The target is a bacterial cupin.

Target sequence: MSGQLGAFRNEYLVTTLRFTESWAGWEQHPQGEEIVCLLSGHVTLIQERDGSEVRTELTRTGEFAVNPLGTWHTADVHCESLVLFITAGEGTQTRPR

Starting minibinder sequence: MAKSKKRLSKPLEVEIEIEEPENIKALIRLAGKLMDRYASVKMRVKLKNSKEPSAEIRARRRGNKVEVYLNGELVLVIED

The predicted pose of the binder on its target:
Amino acid sequence: MSGQLGAFRNEYLVTTLRFTESWAGWEQHPQGEEIVCLLSGHVTLIQERDGSEVRTELTRTGEFAVNPLGTWHTADVHCESLVLFITAGEGTQTRPR
Amino acid sequence: MAKSKKRLSKPLEVEIEIEEPENIKALIRLAGKLMDRYASVKMRVKLKNSKEPSAEIRARRRGNKVEVYLNGELVLVIED
């Protein structure tokens, strides 16, 4: 009988980052979705979805958005902002804006 | 009346470090709202540069309600 550990050996990456400037590039996460939660400040999350840009304003503490698997996204940062990221999976890819 | 089945969802269990104690309220609300996407949510939360023990946030669904607990105490209920 093989010992089996649960599916969570590929656990979430959890990062809290402070931003003062809009992002210089786009990101996408090829192995899972990402939760983006505003802890303070004001950020516009910009996602490429179905051939167009979708913009989500995060302006209140606790507001969040989800970057679906493989979705290129970037952010405009309107003031010093503290943002929580919960990312399911590895291998973040980037490209310039 | 068309119904779509949600995909099977998995638990979310994470450790989160925060810099400001007031961020815990944001995490409580986040945990509750994430129950639309996850089967359950557990967050172990510690304050950066603090000797206080970690706090535990748990969300679970009870019927048509989501209950959120902080260190075992019910602190938020979200109804559908």

Every structure and every effect on binding described here was predicted by computation, not measured.

Trial 1 introduced K10H into the binder, and the variant ranked lower than the starting design, which remained the current lead. The loop lysine had only grazed target Y12, and histidine did the same, so the contacts did not explain the loss.

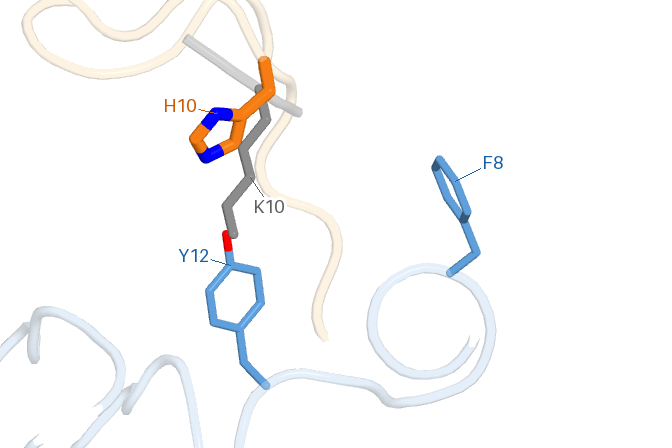
Binder mutation K10H near target F8 and Y12, with the old side chain in gray, the new one in orange and target residues in blue. Here and below, any dashes link polar atoms that lie close in one sampled model; the discussion ignores those that don't recur across predictions.

Trial 2 tested V77I, whose predicted effect was neutral. Neither valine nor the slightly larger isoleucine made lasting contact with the target from this site in the binder's fifth strand. The mutation was not kept.

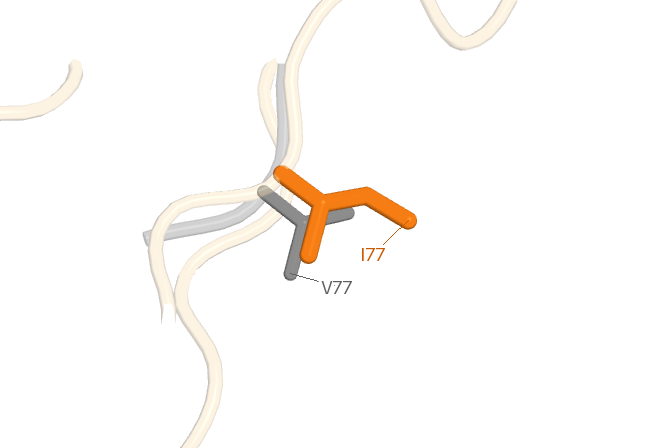
Binder mutation V77I, with no target residue near enough to draw.

With I16Y, trial 3 came out far behind in the prediction. From the binder's first strand, isoleucine had packed against target V14 and L84, two nonpolar strand residues. The tyrosine variant could not be placed on the target with confidence and was discarded. A long ring ending in a polar hydroxyl was probably a poor fit for a patch that suited a compact hydrocarbon.

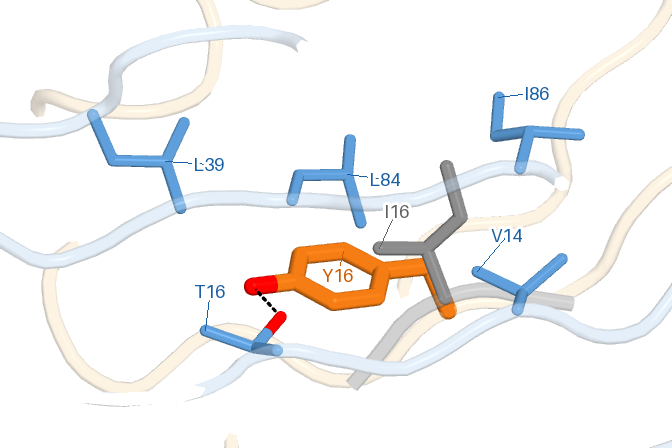
Binder mutation I16Y beside target V14, T16, L39, L84 and I86.

Trial 4 combined E13T and R37S, and the predicted effect was strongly negative. Binder E13 had only brushed target Y12, but R37, in the first helix, had formed a salt bridge with target E33 and lain against V66. Neither replacement held a contact. Binder K10 took up a salt bridge with target E33, while binder E19 lost its bridge to target R18 and binder N23 left target L39. Serine lacks both the reach and the charge of arginine, making R37S the likelier cause, though it was not tested alone. Both mutations were dropped.

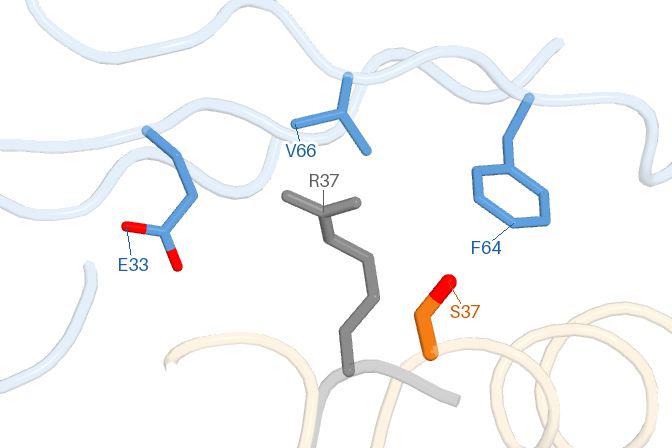
Binder mutation R37S with target E33, F64 and V66.

Trial 5 paired K42H with M43F in the binder's second strand and ranked higher. Neither original residue had engaged the target steadily. Now histidine packed against target F8, phenylalanine reached target I86, and binder R44 also settled against F8. The rings plausibly extended the interface over nonpolar surface, although their separate contributions were unknown. This variant became the current lead.

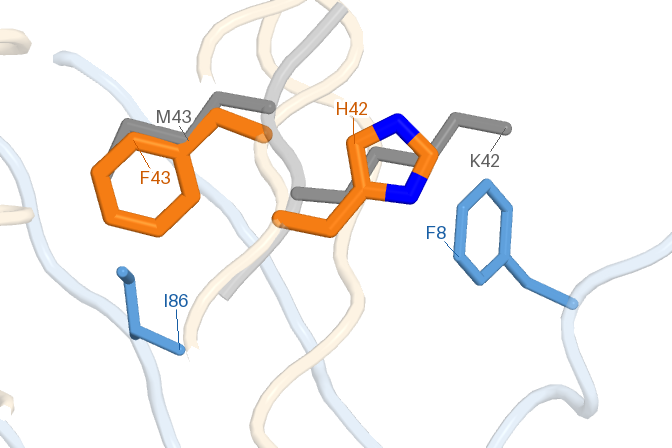
Binder mutations K42H and M43F with target F8 and I86.

In trial 6, A26Y ranked far lower than the current lead. The alanine, in the binder's first helix, had rested against T61 in a target loop, whereas tyrosine left no reliably predicted binding arrangement. The helix probably approached too closely here to admit a ring, and alanine was retained.

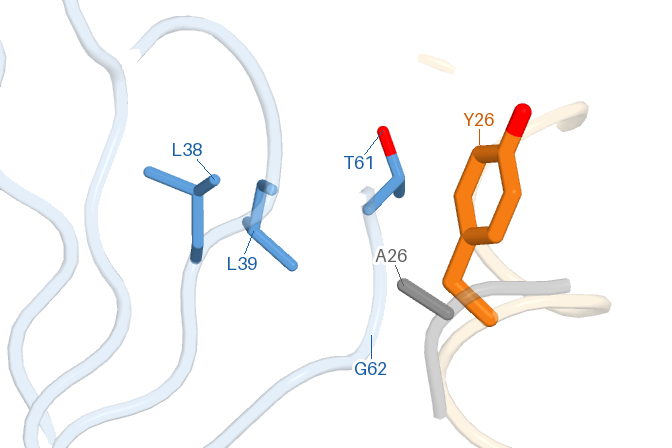
Binder mutation A26Y facing target L38, L39, T61 and G62.

Trial 7 made two mutations in that helix, A26V and L30F, and came out well behind in the prediction. Valine still touched target T61. Phenylalanine kept the leucine's contacts with target C37 and F64 and added I35, L84 and I86, but binder N23 lost its hold on target L39. The added bulk at either site may have propped the helix away from its previous seat. Touching more residues did not amount to a better predicted fit, and the pair was rejected.

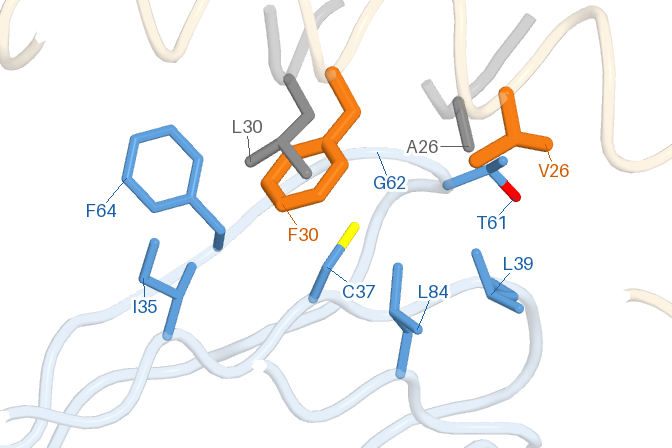
Binder mutations L30F and A26V among target I35, C37, L39, T61, G62, F64 and L84.

For N23H and A55Y, tested together in trial 8, the predicted effect was positive. Histidine preserved the asparagine's packing against target L39 and added a hydrogen bond to that residue's backbone, as a ring with polar nitrogens can. Position 55, in the binder's third strand, had no stable target contact before or after. The new bond was the more evident explanation, but an indirect contribution from tyrosine could not be excluded. Both mutations passed into the current lead.

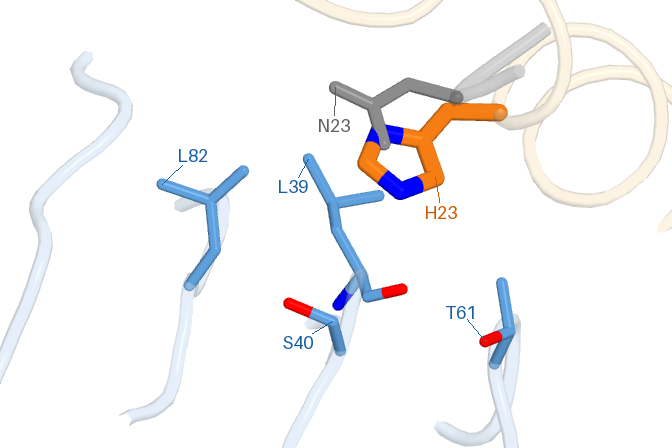
Binder mutation N23H near target L39, S40, T61 and L82.

Trial 9 introduced E19D and Y38N into binder loops, and the variant ranked much lower. Glutamate had formed a salt bridge with target R18, and tyrosine a hydrogen bond with target E33. Both interactions disappeared. Aspartate kept the charge and asparagine could still donate hydrogen bonds, so the shorter side chains probably just failed to reach their partners. The loss could not be divided between the mutations, and neither was kept.

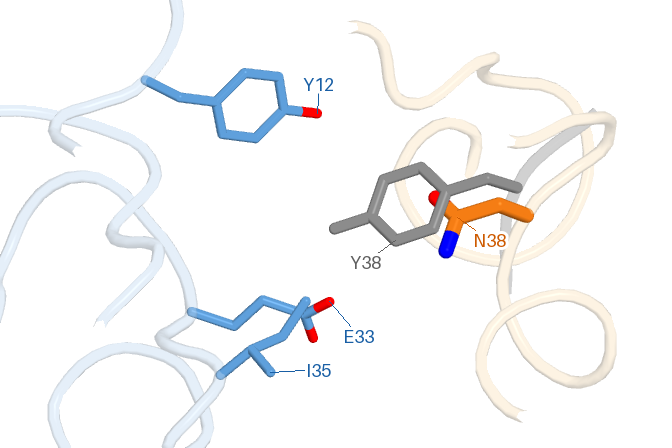
Binder mutation Y38N with target Y12, E33 and I35.

Trial 10, with L12D and E13Q in the binder's first strand, came out behind in the prediction. Leucine had packed against target Y12 and glutamate against target F8, but neither replacement stayed in contact. The binder shifted, and its I16 lost target V14. Binder M1 now met target F19, and binder K3 formed salt bridges with target E27 and E34, yet these gains did not compensate. Placing a charge where leucine had covered an aromatic ring may have prompted the shift. The current lead was unchanged.

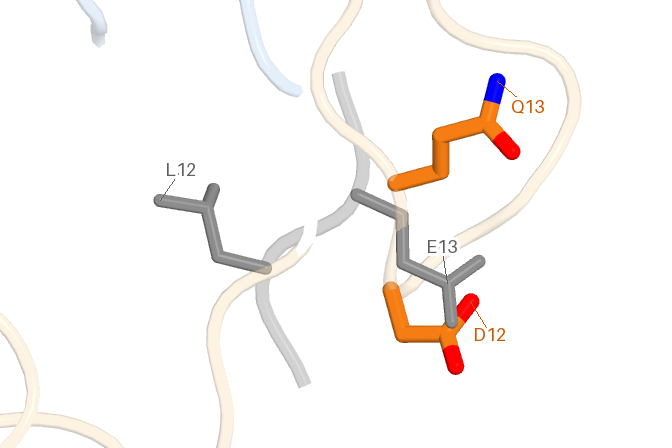
Binder mutations L12D and E13Q, with the old binder overlaid on the new pose and no target residue near enough to draw.

Trial 11 combined L12I with R29V, for a negative predicted effect. Isoleucine still packed against target Y12, but valine could not reproduce the hydrogen bond from the helix arginine to the backbone of target T61. Losing that bond was a plausible cause, although the different branching of isoleucine might also have mattered. The pair was set aside.

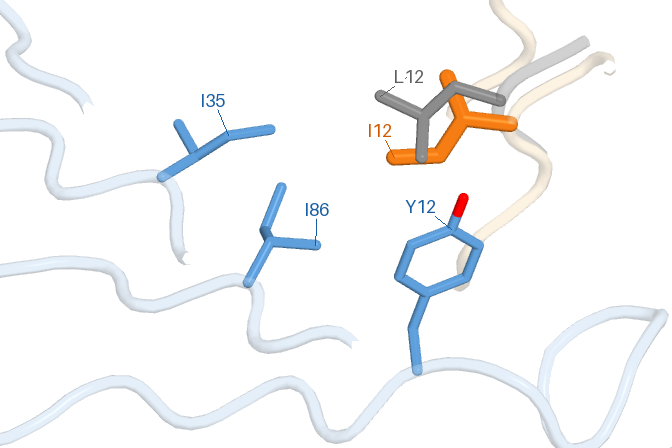
Binder mutation L12I beside target Y12, I35 and I86.

In trial 12, the single mutation K33G came out ahead in the prediction. The lysine, in the binder's first helix, had packed against target F64, which glycine scarcely touched. Reduced contact did not itself explain the gain, and glycine usually destabilizes helices. Removing a long, charged side chain may have relieved crowding beside the target's ring. K33G joined the current lead.

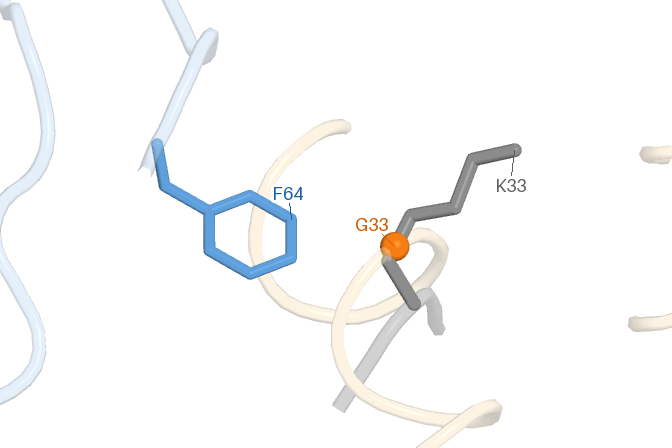
Binder mutation K33G next to target F64.

Trial 13 tested A26E with G33F, and the predicted effect was large and negative. Glutamate touched target G62 as well as T61 but gained no salt bridge, while phenylalanine restored packing against target F64. Both mutations added bulk where the helix appeared to favor small residues, though either could have been responsible. Binder A26 and G33 were retained.

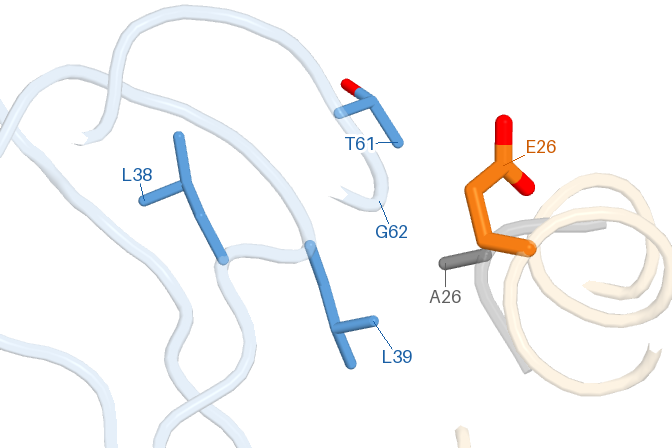
Binder mutation A26E facing target L38, L39, T61 and G62.

With L8Y and E52L, trial 14 ranked about level with the current lead. These binder loop positions made no sustained target contact with either the old or the new side chains, and the mutations were not adopted.

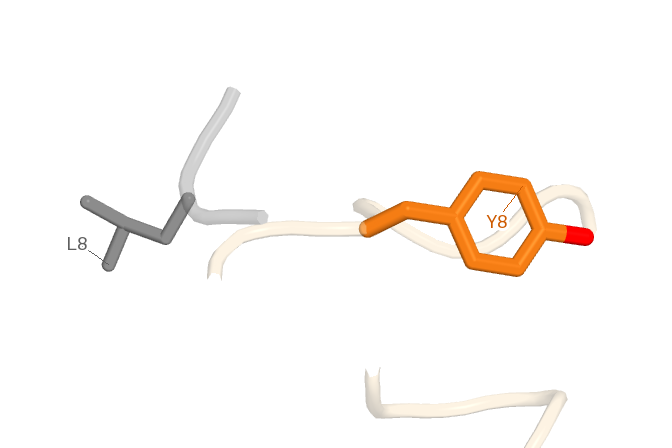
Binder mutation L8Y, with the old binder overlaid on the new pose and no target residue near enough to draw.

Trial 15 introduced M1V, which had no appreciable predicted effect. The binder's first residue stayed out of steady contact with the target in both forms, so methionine remained.

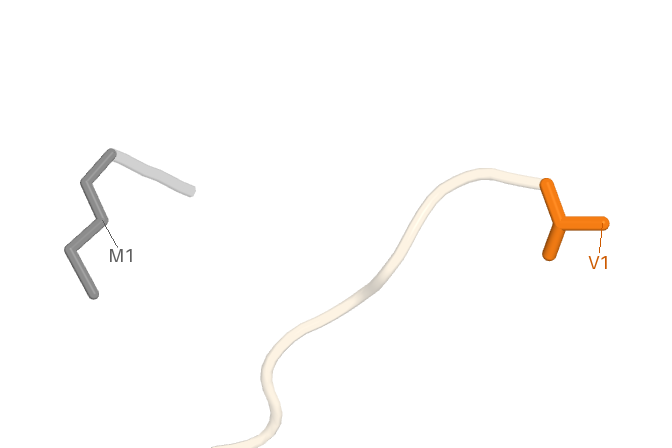
Binder mutation M1V, shown with the old binder superposed on the new pose and no target residue within drawing range.

Trial 16 tested L8Y alone, and it came out roughly even in the prediction. The tyrosine again found no lasting partner on the target and was not kept. Together with trial 14, this suggested that E52L had also mattered little.

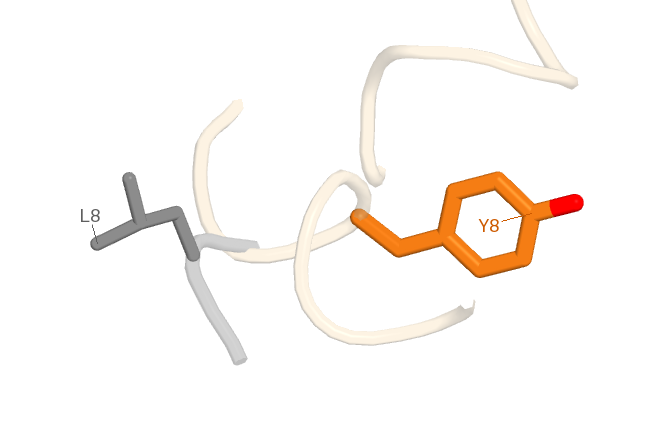
Binder mutation L8Y on its own, with the old binder laid over the new pose and no target residue close enough to show.

Trial 17 paired L30F with L34Q in the binder's first helix and ranked lower. Phenylalanine again reached beyond target C37 and F64 to I35, L84 and I86, while binder I16 lost contact with target V14. Glutamine kept the leucine's contacts with target I35 and F64 but brought a polar amide onto nonpolar surface. Crowding by the ring or poor burial of the amide could each have explained the result, and neither mutation was carried forward.

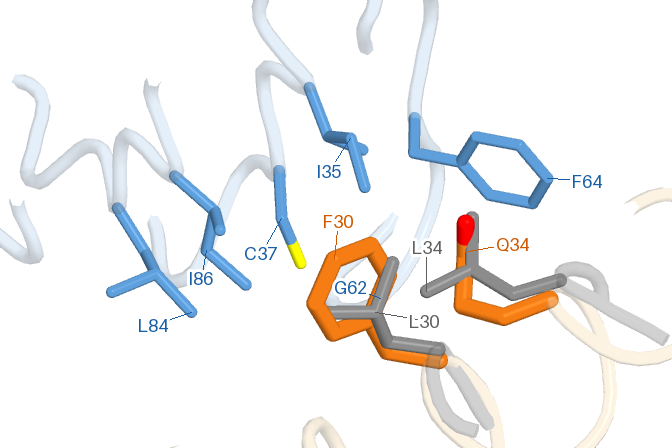
Binder mutations L30F and L34Q among target I35, C37, G62, F64, L84 and I86.

The best design overall was the one from trial 12, carrying N23H, K33G, K42H, M43F and A55Y. It ranked far higher than the starting design, and its interface was predicted with confidence.

Final minibinder sequence: MAKSKKRLSKPLEVEIEIEEPEHIKALIRLAGGLMDRYASVHFRVKLKNSKEPSYEIRARRRGNKVEVYLNGELVLVIED

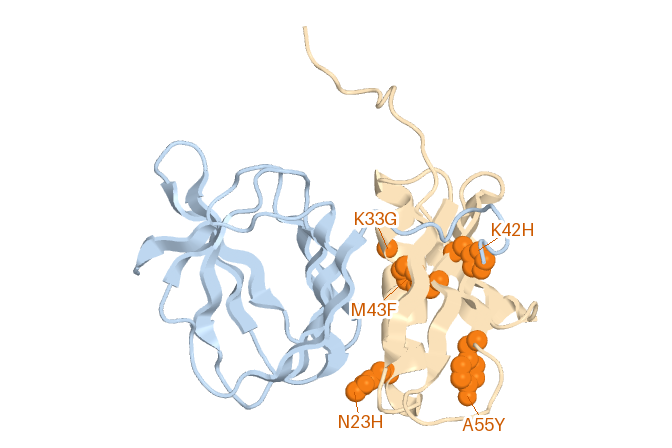
The whole final complex, with the target in pale blue, the binder in pale orange and side chains that differ from the start as orange spheres.

Against this cupin, the predictions favored nonpolar side chains of moderate size over the target's strands. Binder L12, V14 and I16 covered target Y12, V14, L84 and I86, while binder L30 and L34 covered target I35, C37 and F64. Small residues were preferred at binder positions 26 and 33, facing target T61 and F64. Binder H23 against target L39, and binder H42 and R44 against target F8, extended the interface, although each histidine arrived with a second mutation. The contact of binder F43 with target I86 and the backbone hydrogen bond of H23 were not evident in the final model, so they were less certain features.

The favored polar residues were long enough to reach their partners, above all binder R37 and Y38 at target E33, with possible support from binder E19 and R29. The predictions argued against tyrosine at binder positions 16 and 26. Less firmly, because those mutations came in pairs, they argued against other bulky residues at 26, 30 and 33, charged or polar residues at 12 and 34, and shortening the long polar side chains.